# Side-chain swaps in a nanobody against Immunity protein 50

The surface this nanobody covers on Immunity protein 50, from Actinomycetes, is built mostly from strands and loops, with a little helix. Hydrophobic side chains lie among arginines, glutamates and serines, so the binder meets greasy, charged and polar groups within one patch. All structures and outcomes described here are computed predictions, and none has been measured in an experiment.

Target sequence: MHERSVLAIEFPLRMDRQFQLWSYQVSHRVLLLRSNITRDATSRVDLMFRSVSAMELRSRYEWISVDLASDSRREQLSSLGVEVAAGAHLFSIESAFPGAGYVVAGSFYYAEDDMDYGQPSSIDHPELAHRQISSGEFG

Starting nanobody: QLQLVESGGGLVQAGGSMRLSCAASRNAEILAYGWHRQAPGKQRELVAKITKYVTLYADSVKGRFTISRDNTKNTVYLQMNSLKVEDTAVYYCAALERESYRQYWGQGTQVTVSS

Predicted starting complex, target first:
Amino acid sequence: MHERSVLAIEFPLRMDRQFQLWSYQVSHRVLLLRSNITRDATSRVDLMFRSVSAMELRSRYEWISVDLASDSRREQLSSLGVEVAAGAHLFSIESAFPGAGYVVAGSFYYAEDDMDYGQPSSIDHPELAHRQISSGEFG
Amino acid sequence: QLQLVESGGGLVQAGGSMRLSCAASRNAEILAYGWHRQAPGKQRELVAKITKYVTLYADSVKGRFTISRDNTKNTVYLQMNSLKVEDTAVYYCAALERESYRQYWGQGTQVTVSS
Repeated sequence: MHERSVLAIEFPLRMDRQFQLWSYQVSHRVLLLRSNITRDATSRVDLMFRSVSAMELRSRYEWISVDLASDSRREQLSSLGVEVAAGAHLFSIESAFPGAGYVVAGSFYYAEDDMDYGQPSSIDHPELAHRQISSGEFG
Repeated sequence: QLQLVESGGGLVQAGGSMRLSCAASRNAEILAYGWHRQAPGKQRELVAKITKYVTLYADSVKGRFTISRDNTKNTVYLQMNSLKVEDTAVYYCAALERESYRQYWGQGTQVTVSS
């Protein structure tokens, strides 16, 4: 049974689980943050940004909140030289500590699936879409 | 097998509200509940989904519909506010069970929004 519609992500996307910077791929400038299956987390969650032009991240987060940047956050980052081109978006990253980060990207994707920590993302591997518990996009 | 029974549908005026409920037949660990709808002559579309971690909505209902769950009652809800004629459809709940990794469907409940 094919799922026809793709759900829009509602911001802020808050997940009370640990994430790590998993990979950055130069091809198409793809940033992946991942929270793997653990004893207390029965699914894997991937957060993927595409067409990334700027970012500031920590290597690990105790929990994560991804939001579209507020006007004040946008002004703050603009004063530091962070530019957001037409068609791109500024995402703010929040966590248990101040200055958790940001990403400037063309699009943002979420997927929850049953894959093991080393397996490819179900977001950009259509043959794995049937493994998804939920998914969403913005951009 | 897991059975899902929807309730709460009916006739409502545009601008009104309606709450749908969907009860699972046994205590099962559900990875995701979804609400889908199918209007006459259209393909079934996913309108809301809830997992342990997120709630997600179709653009056409965002800000108006709220999905929630009560695990103690094995029930998922869809609160529909500011209803529009285009929300008229048969609404189906779906549940993805962890143990079987199967998606189960209810029989559907009609929601009709009159102008």

Residues are numbered sequentially along each chain, without an antibody numbering scheme. In the starting model, the binder's CDR2 loop reaches from target L7, A8 and E10 across to R17, Y110, E112 and S134. Its CDR1 and CDR3 loops meet at target I133, and CDR3 also touches target T42, D114 and R131.

Each round makes one or more swaps in the parent sequence, meaning the best design so far. Swaps always refer to binder residues, and they are carried forward only if the variant scores above its parent.

Round 1. Y101F, in CDR3, scores above the starting design and becomes the parent sequence. The tyrosine lies against target D114 and I133 and forms a hydrogen bond to the backbone of target R131. Phenylalanine gives up that bond, keeps the other contacts and rests against R131 instead. The ring appears to be the useful part, perhaps because the hydroxyl's bond does not repay the cost of taking it out of water.

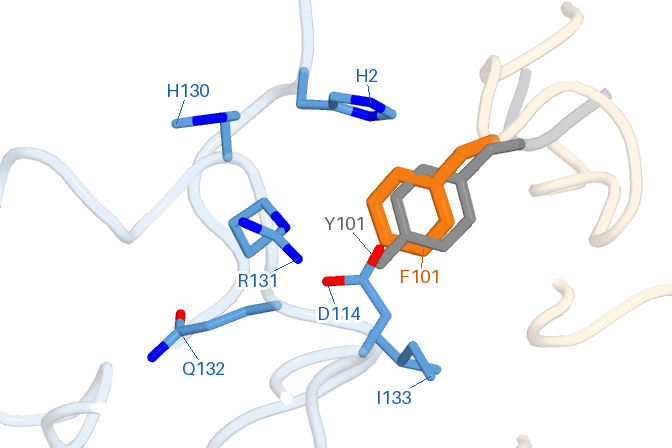
Y101F beside target D114, R131 and I133, with the old side chain in gray, the new one in orange and target residues in blue. Each close-up shows one of several predicted models, with close polar atoms joined by dashes; some don't hold up in repeat predictions, and the text doesn't count them.

Round 2. V54W, in CDR2, scores far below the parent sequence and is dropped. Valine sits against target Y110. Tryptophan keeps that contact, reaches target M15 and adds hydrogen bonds to target Y110 and S134. These gains do not explain the loss, though so large a ring may fit only with strain. A richer set of contacts is no guarantee of a better design.

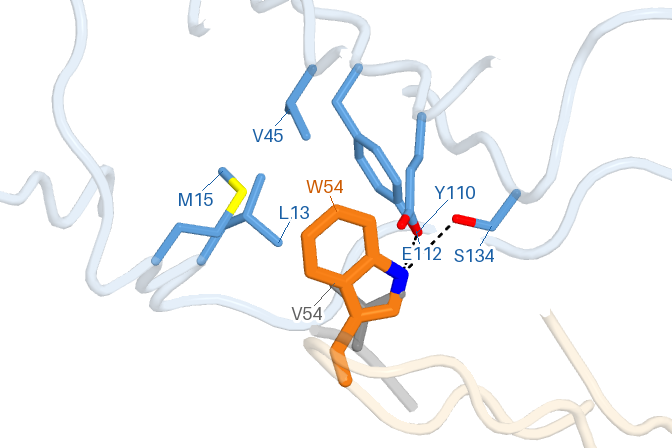
V54W among target L13, M15, Y110 and S134.

Round 3. With T51S/Q103E, in CDR2 and CDR3, the design scores above its parent, and both swaps are kept. Threonine 51 forms a hydrogen bond to target E112, whereas serine bonds to target S134. Glutamine 103 only grazes target E3, and glutamate has no lasting contact. Nearby, binder Y53 gains a contact with target V45. The smaller serine may let CDR2 settle more comfortably, but the swaps arrive together and neither can take the credit alone.

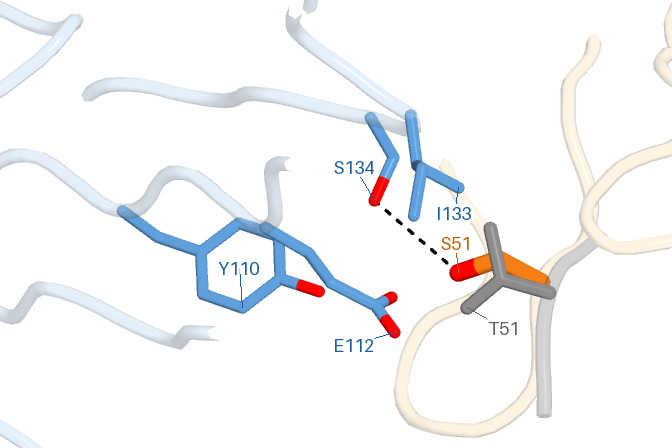
T51S near target Y110, E112, I133 and S134.

Round 4. Y53F, in CDR2, scores below the parent sequence, so tyrosine stays. Both rings nestle against target M15, R17, V45 and E112, but only tyrosine forms a hydrogen bond to R17. Binder S51 picks up a bond to target E112, which evidently does not compensate. The hydroxyl seems to earn its place here, although removing the same group helps at binder position 101.

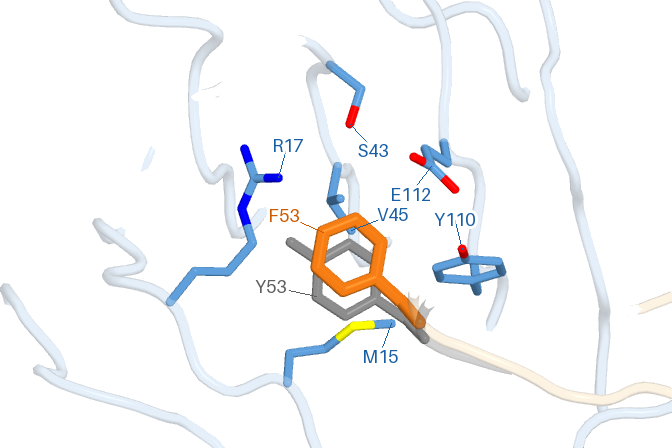
Y53F with target M15, R17, V45 and E112.

Round 5. A58L, in CDR2, scores about level with the parent sequence and is not adopted. Alanine brushes target L7, and leucine makes similarly faint contact with target S5 and L7. The position seems to lie at the rim of the interface, where a larger hydrophobic side chain finds little to cover.

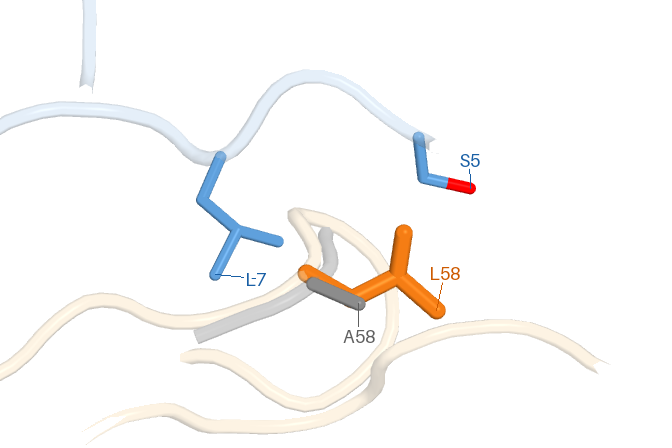
A58L next to target S5 and L7.

Round 6. The CDR3 swap L96Q scores below the parent and is discarded. Leucine presses against target I133, while glutamine only skims target Q132 and I133. CDR2 changes too: binder S51 trades its bond with target S134 for one with E112, and binder Y53 loses target V45. A polar amide is probably a poorer partner than leucine for the hydrocarbon side chain of an isoleucine.

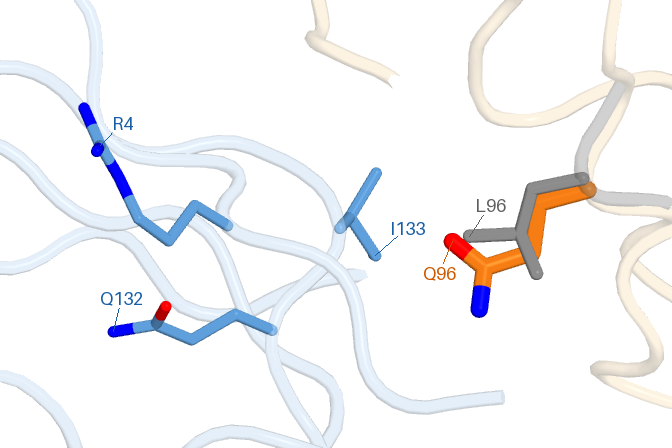
L96Q alongside target R4, Q132 and I133.

Round 7. A32W/F101N, spanning CDR1 and CDR3, scores far below the parent sequence, and neither swap survives. In the parent, binder A32 lightly touches target I133, and binder F101 lies against target D114, R131 and I133. The variant cannot be placed reliably on the target, so there are no new contacts to read. Tryptophan may crowd the site, asparagine may fail to replace the ring, or both.

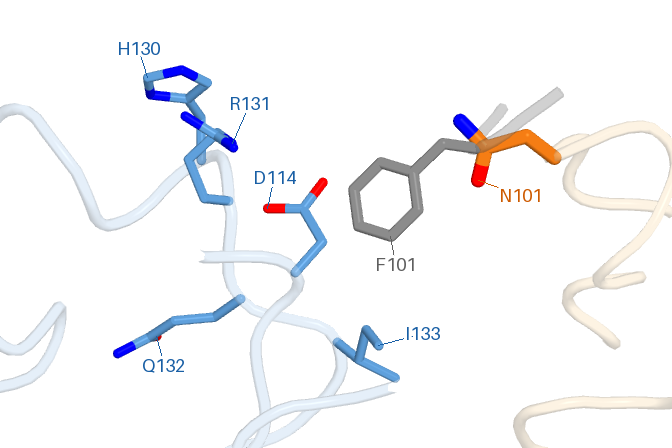
F101N with target D114, R131 and I133.

Round 8. Y53D sends the score far below the parent's and is rejected. Aspartate forms a salt bridge with target R17, but gives up the ring's packing against target M15, V45 and their neighbors, and brings a negative charge close to target E112. Binder S51 also switches its bond from target S134 to E112. Lost packing and repulsion probably outweigh the salt bridge, a reminder to judge a new charge against all of its surroundings.

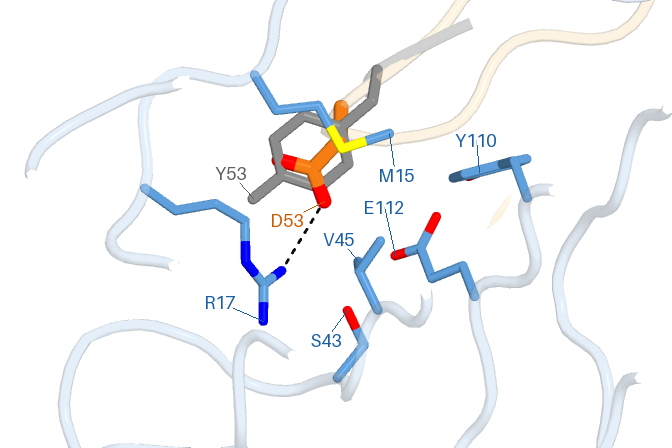
Y53D amid target M15, R17, V45 and E112.

Round 9. V54D scores far below the parent sequence, which keeps its valine. That valine leans on target Y110, whereas the variant has no dependable modelled position. Burying a carboxylate against an aromatic ring is likely to be costly. Taken with the tryptophan result, this suggests a site suited to a side chain that is both compact and nonpolar.

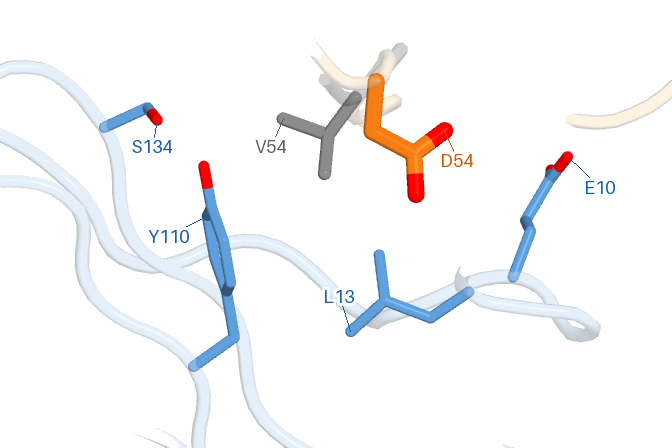
V54D laid onto the earlier design's pose, near target E10, L13, Y110 and S134.

Round 10. With L56V, in CDR2, the variant scores far below its parent and is set aside. Leucine contacts target L7, and valine contacts both L7 and A8, so the contacts do not account for the drop. Valine is shorter and branches closer to the backbone, which might spoil the fit. Even a swap between similar hydrophobic residues can have a large predicted effect.

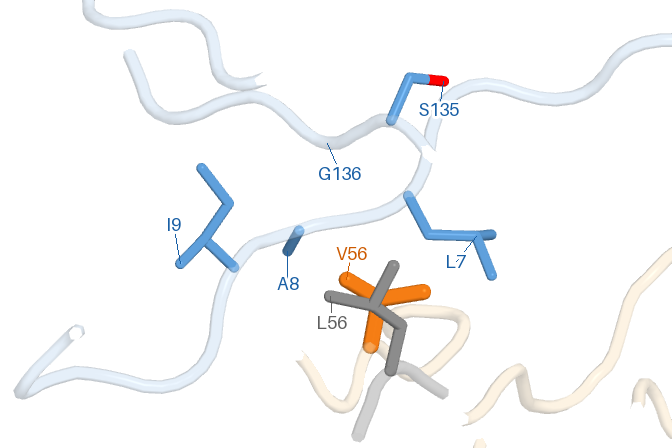
L56V beside target L7, A8, I9, S135 and G136.

Round 11. R98G/F101N, both in CDR3, scores far below the parent sequence and goes no further. In the parent, binder R98 touches target T42 and forms a hydrogen bond to it, while binder F101 covers target D114, R131 and I133. The variant's placement is too uncertain to interpret. F101N is common to this round and round 7, which casts suspicion on losing the ring, but glycine also removes a contacting side chain and may loosen the loop.

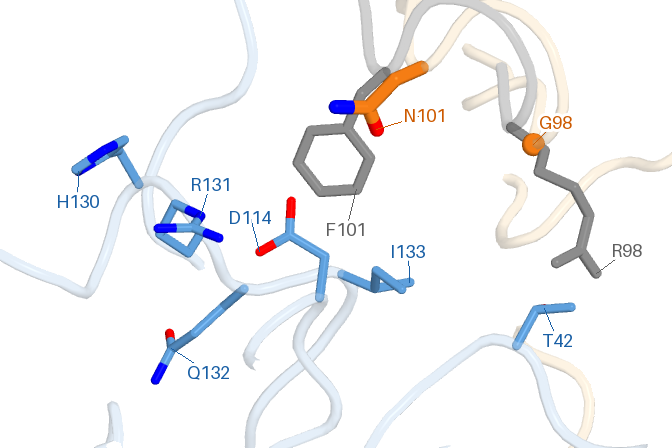
R98G/F101N with target T42, D114, R131 and I133.

Round 12. The pair K52P/F101G, in CDR2 and CDR3, scores far below the parent and is dropped. Binder K52 has no persistent target contact, while glycine at 101 removes the ring that meets target D114, R131 and I133. No trustworthy arrangement of the complex emerges. The result again fits a need for the ring, although proline could distort CDR2 on its own.

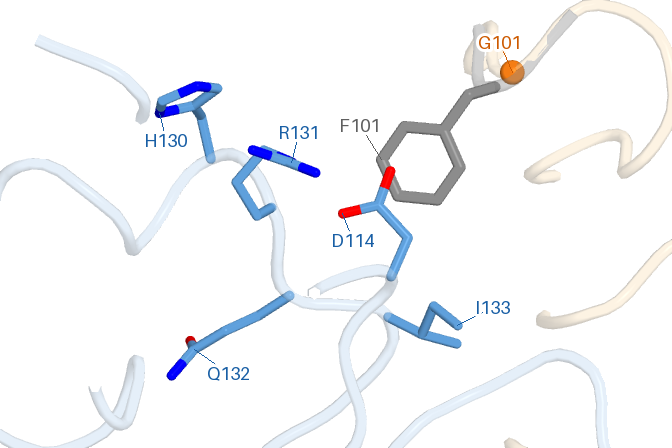
F101G superimposed on the earlier design's pose, with target D114, R131 and I133.

Round 13. T55N, in CDR2, scores above the parent sequence and is carried forward. Threonine makes no stable contact with the target, and asparagine just reaches target E10. So faint a touch hardly explains the gain. Asparagine tolerates backbone angles that threonine disfavors, so it may suit the shape of the loop, but that remains a guess.

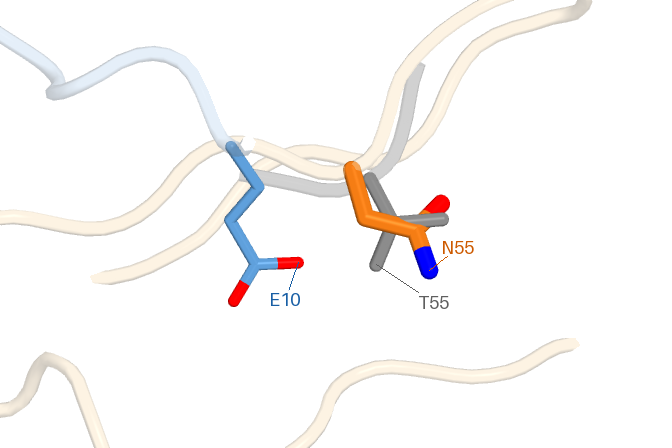
T55N and target E10.

Round 14. Y57F, in CDR2, scores on a par with the new parent, and tyrosine is retained. Either residue lies against target E10 and forms a backbone-to-backbone hydrogen bond with target A8. Neither interaction needs the hydroxyl, which appears to be dispensable here.

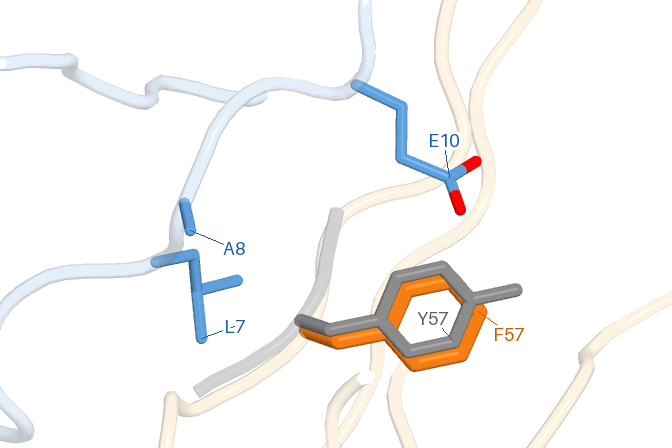
Y57F near target L7, A8 and E10.

Round 15. S51I/Y57F scores far below the parent sequence and is not kept. The parent's S51 bonds to target S134 and its Y57 meets target A8 and E10, but the variant finds no convincing position. Because Y57F alone makes little difference, S51I is the likely cause. Isoleucine has no hydroxyl to offer target S134 or E112, and its extra bulk may not fit.

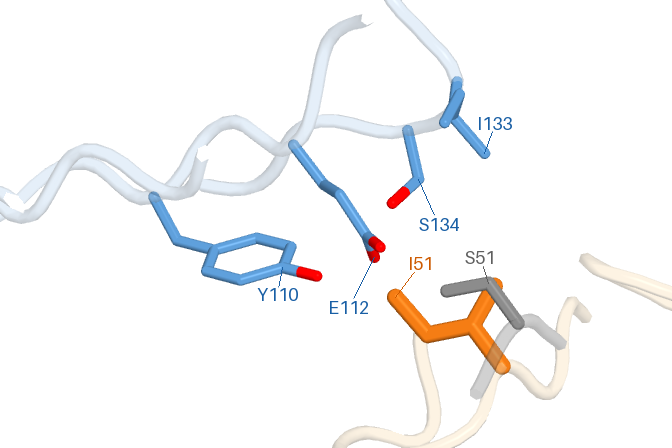
S51I among target Y110, E112, I133 and S134.

Round 16. Y53N scores below the parent, which stays unchanged. Asparagine keeps the hydrogen bond to target R17, adds one to E112 and still touches M15 and E112, but lacks tyrosine's packing against R17 and V45. Elsewhere, binder S51 shifts from target S134 to E112, binder L56 exchanges target I9 and G136 for Y110, and binder K62 reaches target E10. Together with the phenylalanine and aspartate results, this suggests that position 53 does best with both a ring and a neutral hydrogen-bonding group.

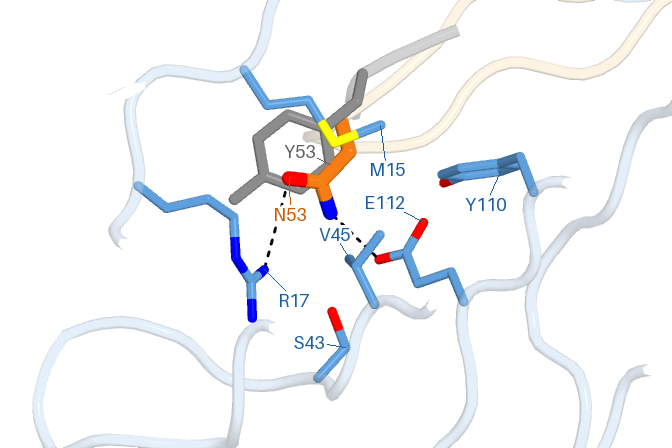
Y53N beside target M15, R17, V45 and E112.

Round 17. With Y57L, the design scores below the parent sequence, and the swap is discarded. The backbone hydrogen bond to target A8 persists, but the contact with target E10 disappears. Since phenylalanine preserves both that contact and the score, a flat aromatic ring probably lies along the glutamate better than a branched leucine can.

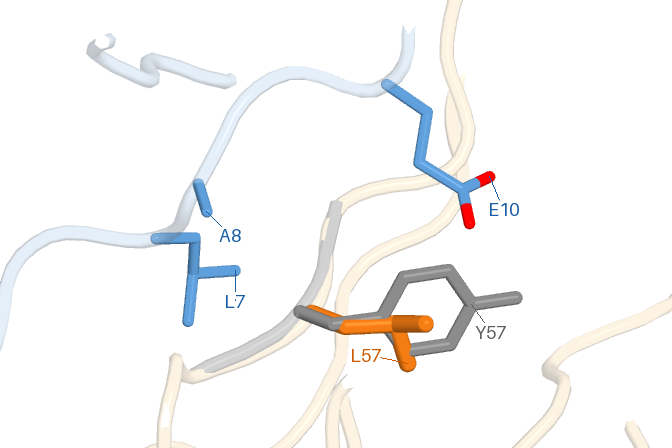
Y57L with target L7, A8 and E10.

The best design overall is the parent sequence established in round 13. It carries T51S/T55N/Y101F/Q103E, scores far above the starting nanobody and has a confidently predicted interface.

Final nanobody: QLQLVESGGGLVQAGGSMRLSCAASRNAEILAYGWHRQAPGKQRELVAKISKYVNLYADSVKGRFTISRDNTKNTVYLQMNSLKVEDTAVYYCAALERESFREYWGQGTQVTVSS

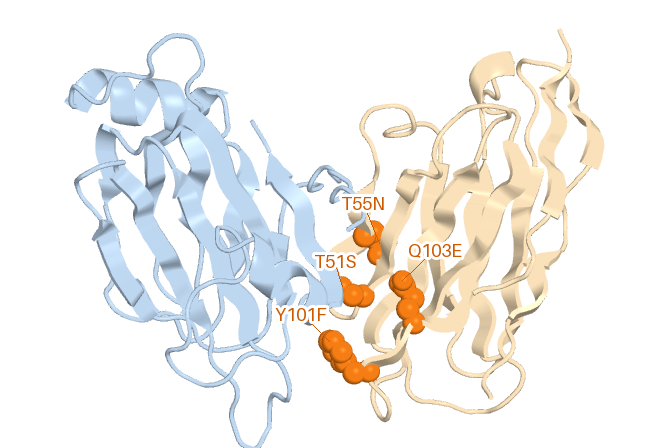
The whole final complex, with the target in pale blue, the binder in pale orange and the side chains changed by T51S/T55N/Y101F/Q103E as orange spheres.

The predictions favor a binder that surrounds target I133 with hydrophobic side chains, here L31, L96 and F101. Leucine does better than glutamine at 96, and phenylalanine better than tyrosine at 101. Every variant lacking the ring at 101 falls far behind, though each also carries another swap. Binder L46 and K49 add modelled contacts with target L7, and K49 bonds to the backbone of target I133, but neither position is varied.

In the binder's CDR2, the predictions favor a small hydroxyl-bearing residue at 51 near target S134, tyrosine at 53 to cover target M15 and V45 while bonding to R17, and a compact valine at 54 against target Y110. They also prefer asparagine to threonine at 55, leucine to valine at 56 beside target L7, and an aromatic ring at 57 along target E10. The changes they disfavor most in this loop are a negative charge at 53 or 54, a shorter side chain at 56, and added bulk at 54 and probably at 51.